Researcher: A tryptophan sits on a helix at this site, with leucines nearby and a run of acidic residues alongside. The target is a toxin from the PVC group, possibly just one domain, and the binder is a 71-residue minibinder.

Target: MNLVLSPAAISDLQAISQHTLQTWGEEQETRYLDAIWQTLEKVRTHPEAFRSRTDLHHGCRSVRSGRHVIFYITTGTSVEVIRILHAAMDFSSHLTPD

Starting binder: QESALEAFRAAAESGDSSALLKAAFRLVELAKGSRSEQRRFVREAARILERSGPSETLRRVMARILSEAEQ

Modelled complex:
Amino acid sequence: MNLVLSPAAISDLQAISQHTLQTWGEEQETRYLDAIWQTLEKVRTHPEAFRSRTDLHHGCRSVRSGRHVIFYITTGTSVEVIRILHAAMDFSSHLTPD
Amino acid sequence: QESALEAFRAAAESGDSSALLKAAFRLVELAKGSRSEQRRFVREAARILERSGPSETLRRVMARILSEAEQ
């Protein structure tokens, strides 16, 4: 399937990259981004393998990568990542429709 | 600016997804000051991705990141 990141998810990923770089350095940023990317590849290849979260958003599923949770939907032939949120966040307030 | 594109090219040729993601984000930050430079960098980065060996999945994600920078 095709993997698509929403504008919000791109912004989330950029923020994660900057925060990890500032807090832990470039080597940790690289490793953390690689782990996220590998998880996204699993989502792309097995989009129905992970937990359903229709309680948060219609058709939504989630999968954890490190300290973050990746939220995504499937749209025909594509997997769209909606958000990548820190596990400590209140997910419902950050997963508004649109 | 030209050195940021060369770093992007090197990352793309390496096939390392995390290196390419980092290079894309750095390039986007540098281009924010000029729409004409931003469009030029996005086009050249797209050509680099097309000629390099990253997976089609990685290439599409990179193209979306660069496209969002244009918006």

How do they meet?

Modeller: The binder's second and fourth helices lie against the site, both reaching that tryptophan, W37. Every structure and every effect on binding described here is computed, not measured.

Researcher: The first trial is S17->P. This binder serine, early in the second helix, rests against the target's W37.

Modeller: It comes out far ahead in the prediction and becomes the working design. Proline keeps the W37 contact, though a hydrogen bond from binder E29 to target Q14 disappears. Its ring probably offers tryptophan a better nonpolar surface, and may steady the start of the helix.

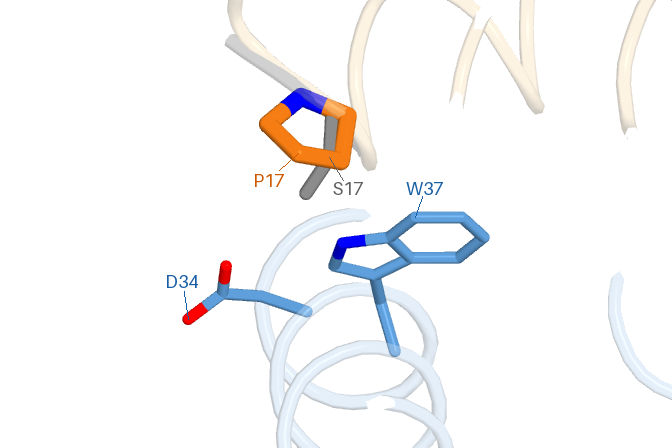
S17->P beside the target's D34 and W37, with the old side chain gray, the new one orange and target residues blue. Here and below, any dashes link polar atoms that lie close in one sampled model; the text counts only contacts that most of the models share.

Researcher: What about F25->W? The binder's phenylalanine lies across target L13, Q14 and S17.

Modeller: That ranks far lower. Tryptophan reaches the same residues, but binder V61 loses target L3 and binder E68 loses target P7, despite new polar contacts elsewhere. The larger ring may lever the fourth helix out of place.

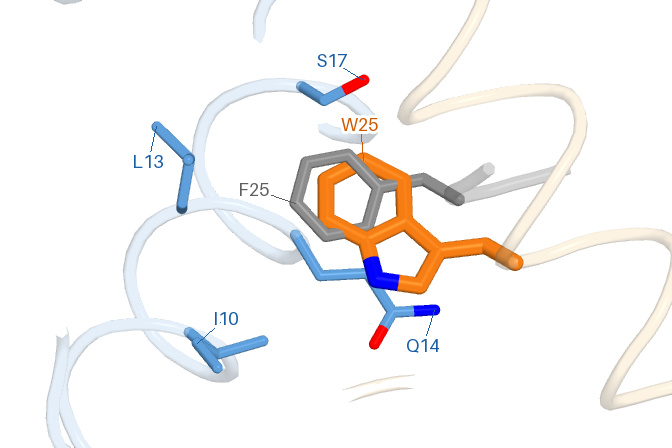
F25->W with the target's I10, L13, Q14 and S17.

Researcher: Take F25->M + T57->Q. Binder T57, in the fourth helix, touches target L3, W37 and R44, and hydrogen-bonds to that arginine.

Modeller: The pair falls far behind. Methionine keeps phenylalanine's partners. Glutamine hydrogen-bonds to target N2 and the L3 backbone and still touches R44, but loses W37 and the bond to R44. Either the missing aromatic ring or the altered fit at 57 could be responsible.

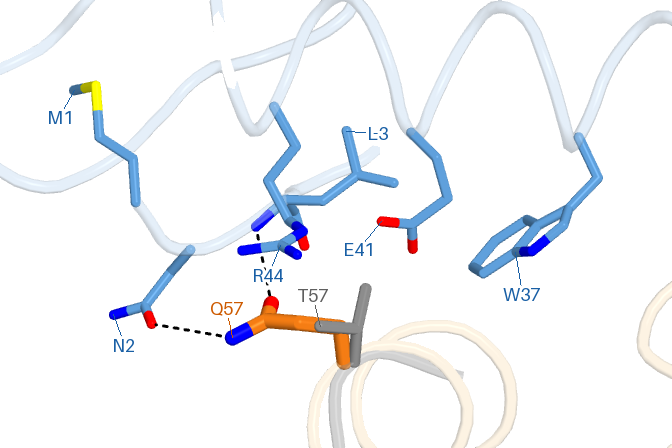
T57->Q among the target's M1, N2, L3, W37, E41 and R44.

Researcher: And L58->A + R64->E, both in the fourth helix? The leucine meets target W37, while the arginine leans on I10 and hydrogen-bonds to the L5 backbone.

Modeller: This ranks lower. Alanine still touches W37, and glutamate keeps a backbone bond while trading I10 for V4. Thinner nonpolar cover over W37 or I10 is a plausible cost, but the swaps can't be separated.

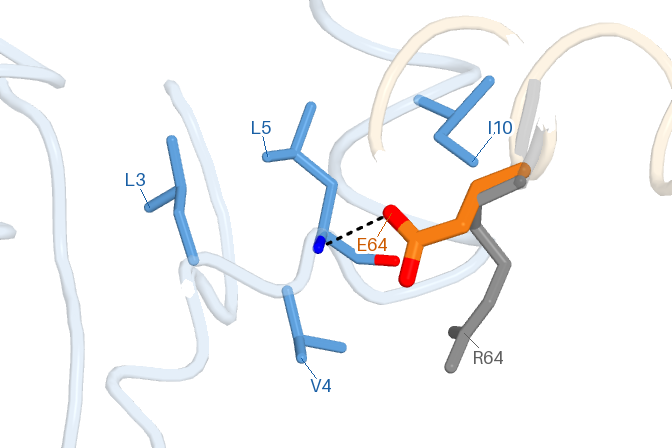
R64->E near the target's L3, V4, L5 and I10.

Researcher: Next is F25->Y + R26->N. Beside the phenylalanine, binder R26 forms a salt bridge with target E29.

Modeller: It comes out far behind, and the prediction settles on no reliable placement, so I can't describe new contacts. Tyrosine adds a hydroxyl that may be awkward to bury, and asparagine lacks the charge for a salt bridge. Either might matter.

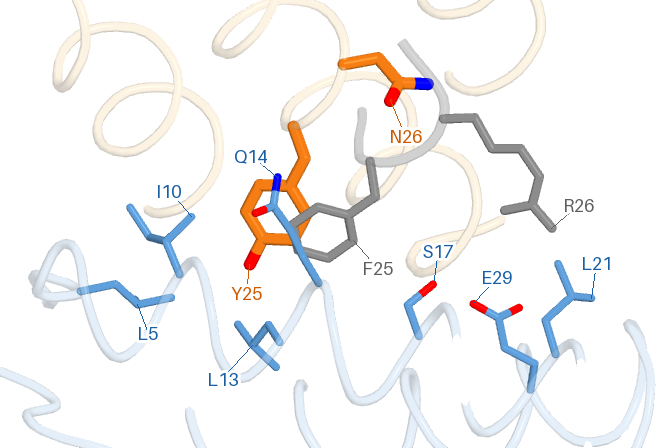
F25->Y + R26->N with the target's L5, I10, L13, Q14, S17, L21 and E29.

Researcher: How does S55->D + E70->L fare? Binder S55 is in a loop and E70 ends the fourth helix, and neither has a lasting contact with the target.

Modeller: It ranks higher, and both swaps enter the working design. Leucine stays clear of the target, and aspartate lands in the vicinity of target E41, another negative charge, so the contacts don't explain the gain. Aspartate might cap the start of the fourth helix, but that is a guess.

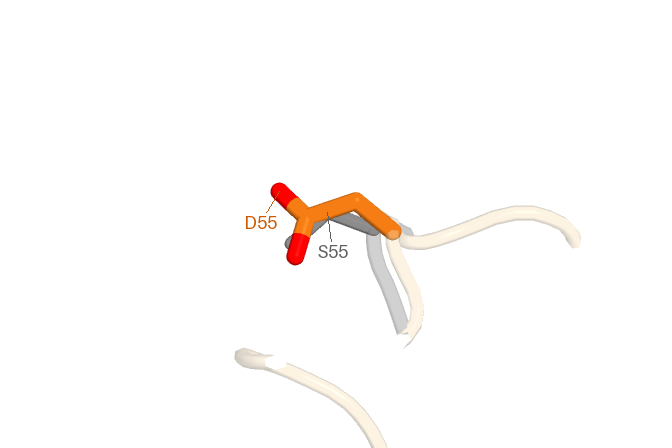
S55->D, with no target residue near enough to be drawn.

Researcher: Consider G53->S + R60->Q. The glycine is in a binder loop, off the interface, and the arginine hydrogen-bonds to target N2.

Modeller: The ranking is essentially unchanged, so neither is kept. Serine finds no partner and glutamine only grazes N2, which suggests that hydrogen bond contributes little.

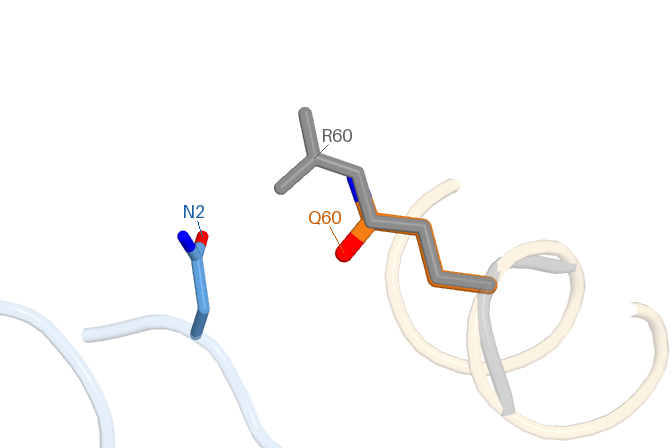
R60->Q beside the target's N2.

Researcher: What happens with S18->N + T57->E? Binder S18 nestles against target T30, L33 and D34, and T57 still sits by L3, W37 and R44.

Modeller: That ranks far lower, with no dependable arrangement of the two chains. Glutamate might seem a partner for R44, but it would also bring charge toward L3, W37 and the acidic E41. Asparagine could fit poorly too, so the cause stays open.

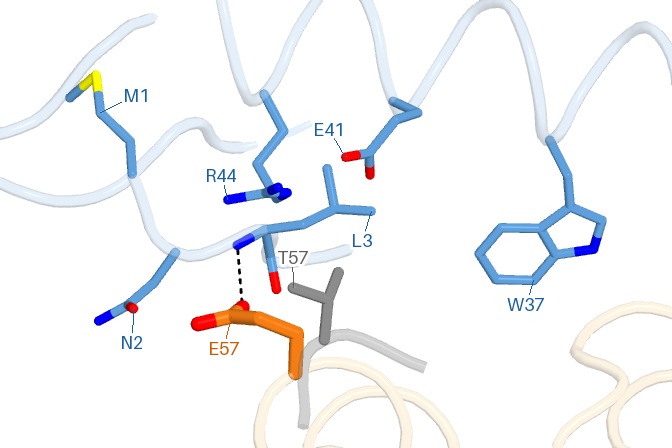
T57->E with the target's M1, N2, L3, W37, E41 and R44.

Researcher: Now L21->Y alone. In the working design, this leucine of the binder's second helix contacts target L33.

Modeller: It lands far behind in the prediction, and the binder's position becomes uncertain. Here the loss belongs to a single swap. I infer that the nonpolar space by L33 suits leucine's shape and accommodates a long, hydroxyl-tipped ring badly.

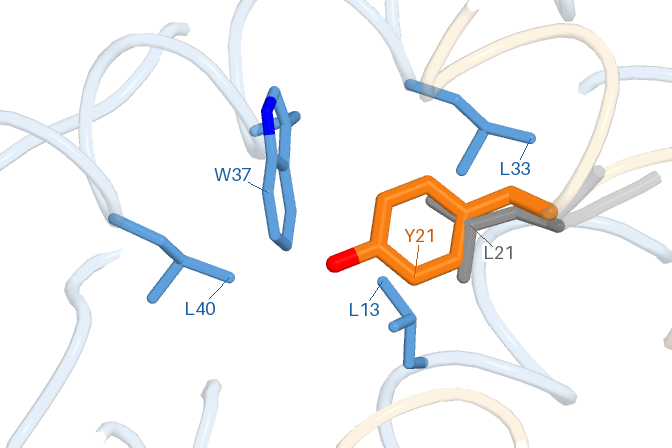
L21->Y near the target's L13, L33, W37 and L40.

Researcher: Then S18->Q + L21->F + I65->K? Binder S18 and L21 both touch target L33, and I65, in the fourth helix, lies against target I10.

Modeller: Together they rank far lower and yield no trustworthy complex. Glutamine and phenylalanine might crowd L33, while lysine would put a charge where two isoleucines meet. No one swap can be singled out.

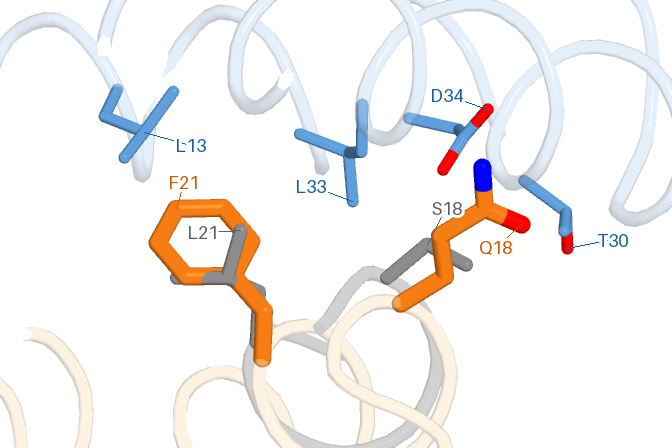
S18->Q + L21->F laid onto the earlier design's pose, with the target's L13, T30, L33 and D34.

Researcher: What of L21->A + R26->L, at the binder's contact with target L33 and its salt bridge to target E29?

Modeller: This comes out far behind, without a well-defined docking position. Alanine could leave a gap by L33, and leucine cannot pair with glutamate's charge. R26 never changes alone, so its own worth is uncertain.

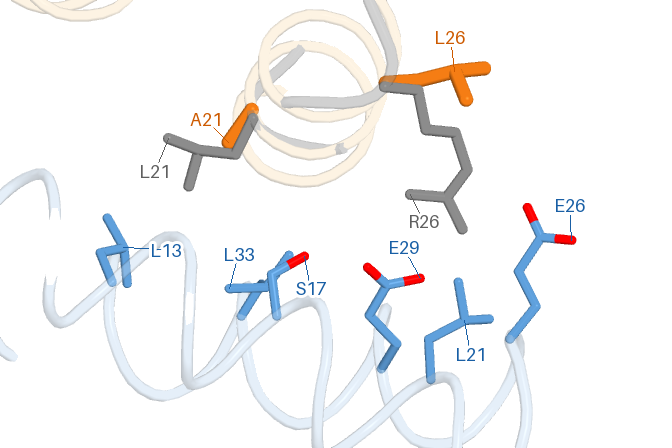
L21->A + R26->L laid onto the earlier design's pose, with the target's L13, S17, L21, E26, E29 and L33.

Researcher: Try S18->V + L30->A. The serine has its place by target T30, L33 and D34, and binder L30 makes no consistent contact.

Modeller: It comes out about level and isn't adopted. Valine touches the same target residues. Binder D16 and D55 are no longer close to the target's acids, but T57 loses its hydrogen bond to R44, so small effects may cancel. Position 18 apparently accepts a compact side chain without a hydroxyl.

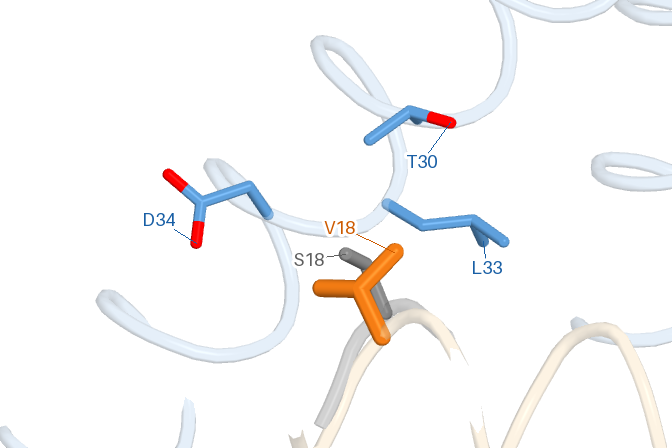
S18->V against the target's T30, L33 and D34.

Researcher: And E68->H? That glutamate, late in the binder's fourth helix, rests on target P7 and I10.

Modeller: It ranks about the same, and the working design stands. Histidine keeps those contacts and adds a hydrogen bond to target S11. An exposed bond at the rim may gain little over bonding to water.

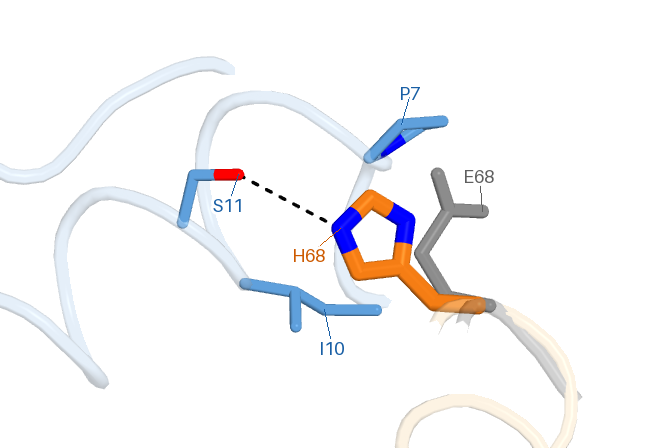
E68->H with the target's P7, I10 and S11.

Researcher: Suppose it comes in company, as A31->T + S67->E + E68->H. Binder A31 and S67, in the second and fourth helices, have no regular target partners.

Modeller: That comes out ahead in the prediction, and all three are carried forward. Histidine again touches P7 and I10 and bonds to S11, while the other two stay off the target. Since histidine alone makes no clear difference, the gain seems to need one or both companions, for reasons the contacts don't reveal.

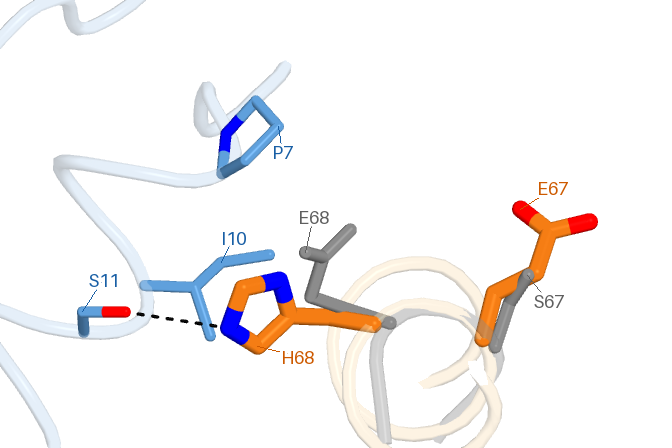
E68->H and S67->E, with the target's P7, I10 and S11.

Researcher: On this working design, what does R60->Q do by itself? The arginine still hydrogen-bonds to target N2.

Modeller: The ranking hardly moves, and arginine stays. Glutamine merely brushes N2. With the swap isolated, there is firmer reason to think that bond is dispensable.

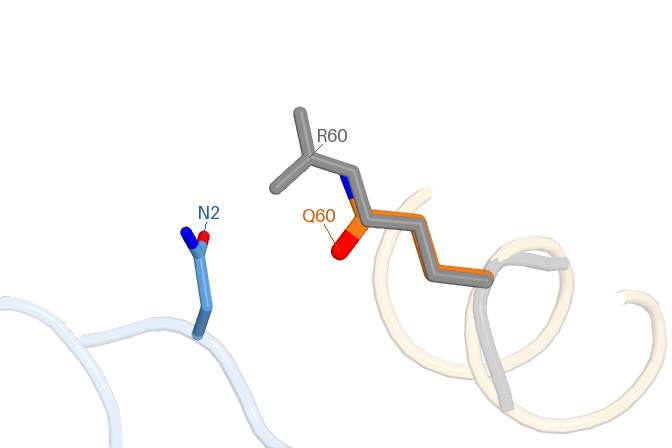
R60->Q next to the target's N2.

Researcher: Next, L21->Q + V28->I + R64->S. Binder L21 meets target L33, V28 skims Q14, and R64 now only lightly touches V4, L5 and I10.

Modeller: The set ranks far lower. Glutamine reaches L13, L33 and W37, even hydrogen-bonding to the tryptophan. Isoleucine loses touch with the target and serine just grazes I10. Contacts shift elsewhere too, with binder T57 leaving target L3. Burying a polar amide among nonpolar residues may cost more than its bond returns, though the other swaps could contribute.

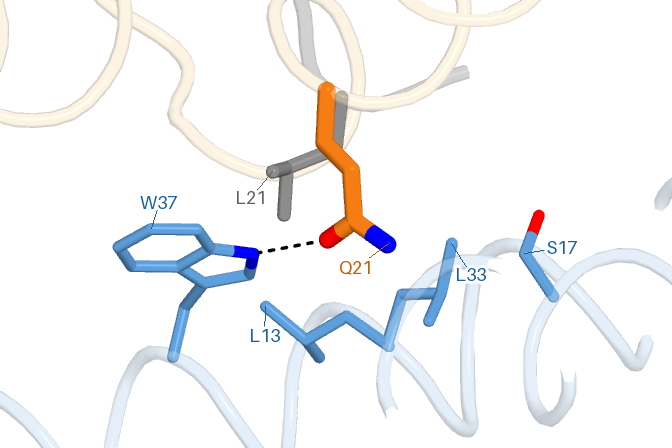
L21->Q among the target's L13, S17, L33 and W37.

Researcher: How about L21->K + L58->M, at the binder leucines facing target L33 and W37 respectively?

Modeller: It finishes far behind in the prediction, with no convincing placement. Lysine would bring a charge into nonpolar surroundings, which fits a preference for leucine at 21. Methionine is chemically the milder change, but its effect isn't isolated.

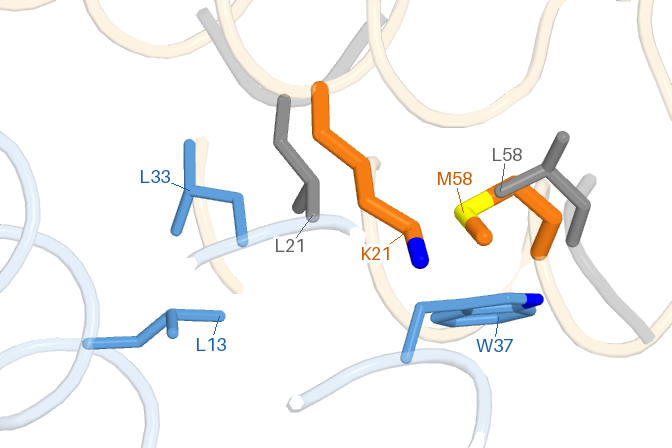
L21->K + L58->M laid onto the earlier design's pose, with the target's L13, L33 and W37.

Researcher: And T57->S + R64->F? The binder's threonine sits against target L3, W37 and R44, and the arginine skims V4, L5 and I10.

Modeller: That ranks far lower. Serine only brushes M1, N2, L3 and R44, and loses W37. Phenylalanine settles on V4, while binder L21 shifts from L33 to W37. Threonine's methyl group may be needed to fill the space, although the new ring could also disturb the fit.

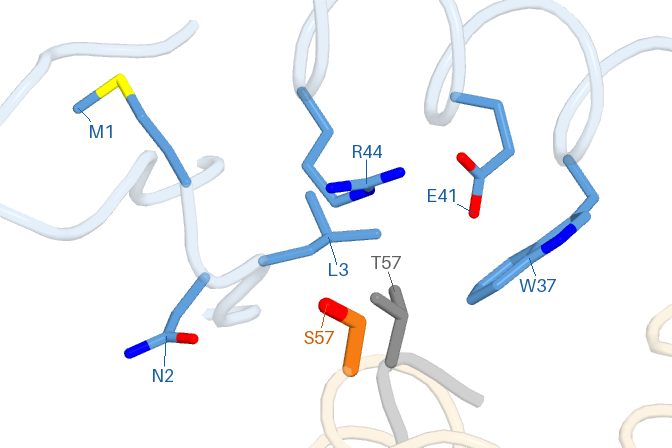
T57->S with the target's M1, N2, L3, W37, E41 and R44.

Researcher: Which design is best overall?

Modeller: The working design with S17->P + A31->T + S55->D + S67->E + E68->H + E70->L. It ranks far higher than the start, and its interface is predicted with confidence.

Final binder: QESALEAFRAAAESGDPSALLKAAFRLVELTKGSRSEQRRFVREAARILERSGPDETLRRVMARILEHALQ

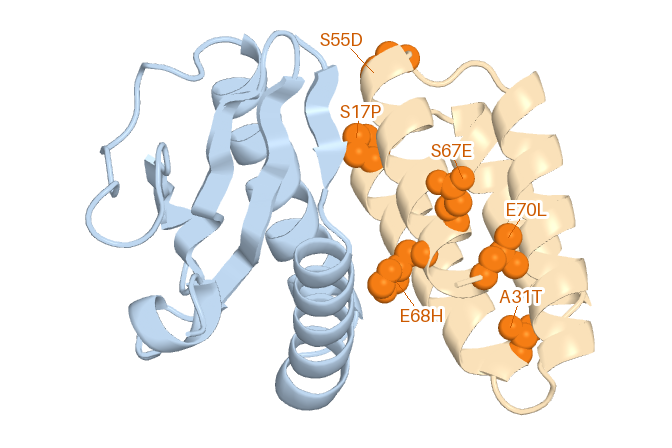
The whole final complex, with the target pale blue, the binder pale orange and side chains that differ from the start as orange spheres.

Researcher: So what does this target want from a binder?

Modeller: The predictions favor closely fitting, mostly nonpolar side chains around target W37, L33 and L13. The clearest evidence is for binder proline at 17 against W37, leucine at 21 against L33, and phenylalanine at 25 across L13, Q14 and S17. Binder T57, L58 and V61 complete the cover of W37, and I65 meets I10. Support for these is weaker, since V61 is untested and the others change only in combinations.

At the edges, the favored design keeps a compact residue at binder position 18, and binder K22 and R26 opposite target E26 and E29. Binder positions 60 and 68 are more forgiving, and making or losing a hydrogen bond there matters little alone.

The predictions argue against tryptophan at 25 and tyrosine at 21. More tentatively, they disfavor shrinking leucine 21 or making it polar or charged, lengthening residue 18, and replacing threonine 57 with a longer polar side chain or with serine.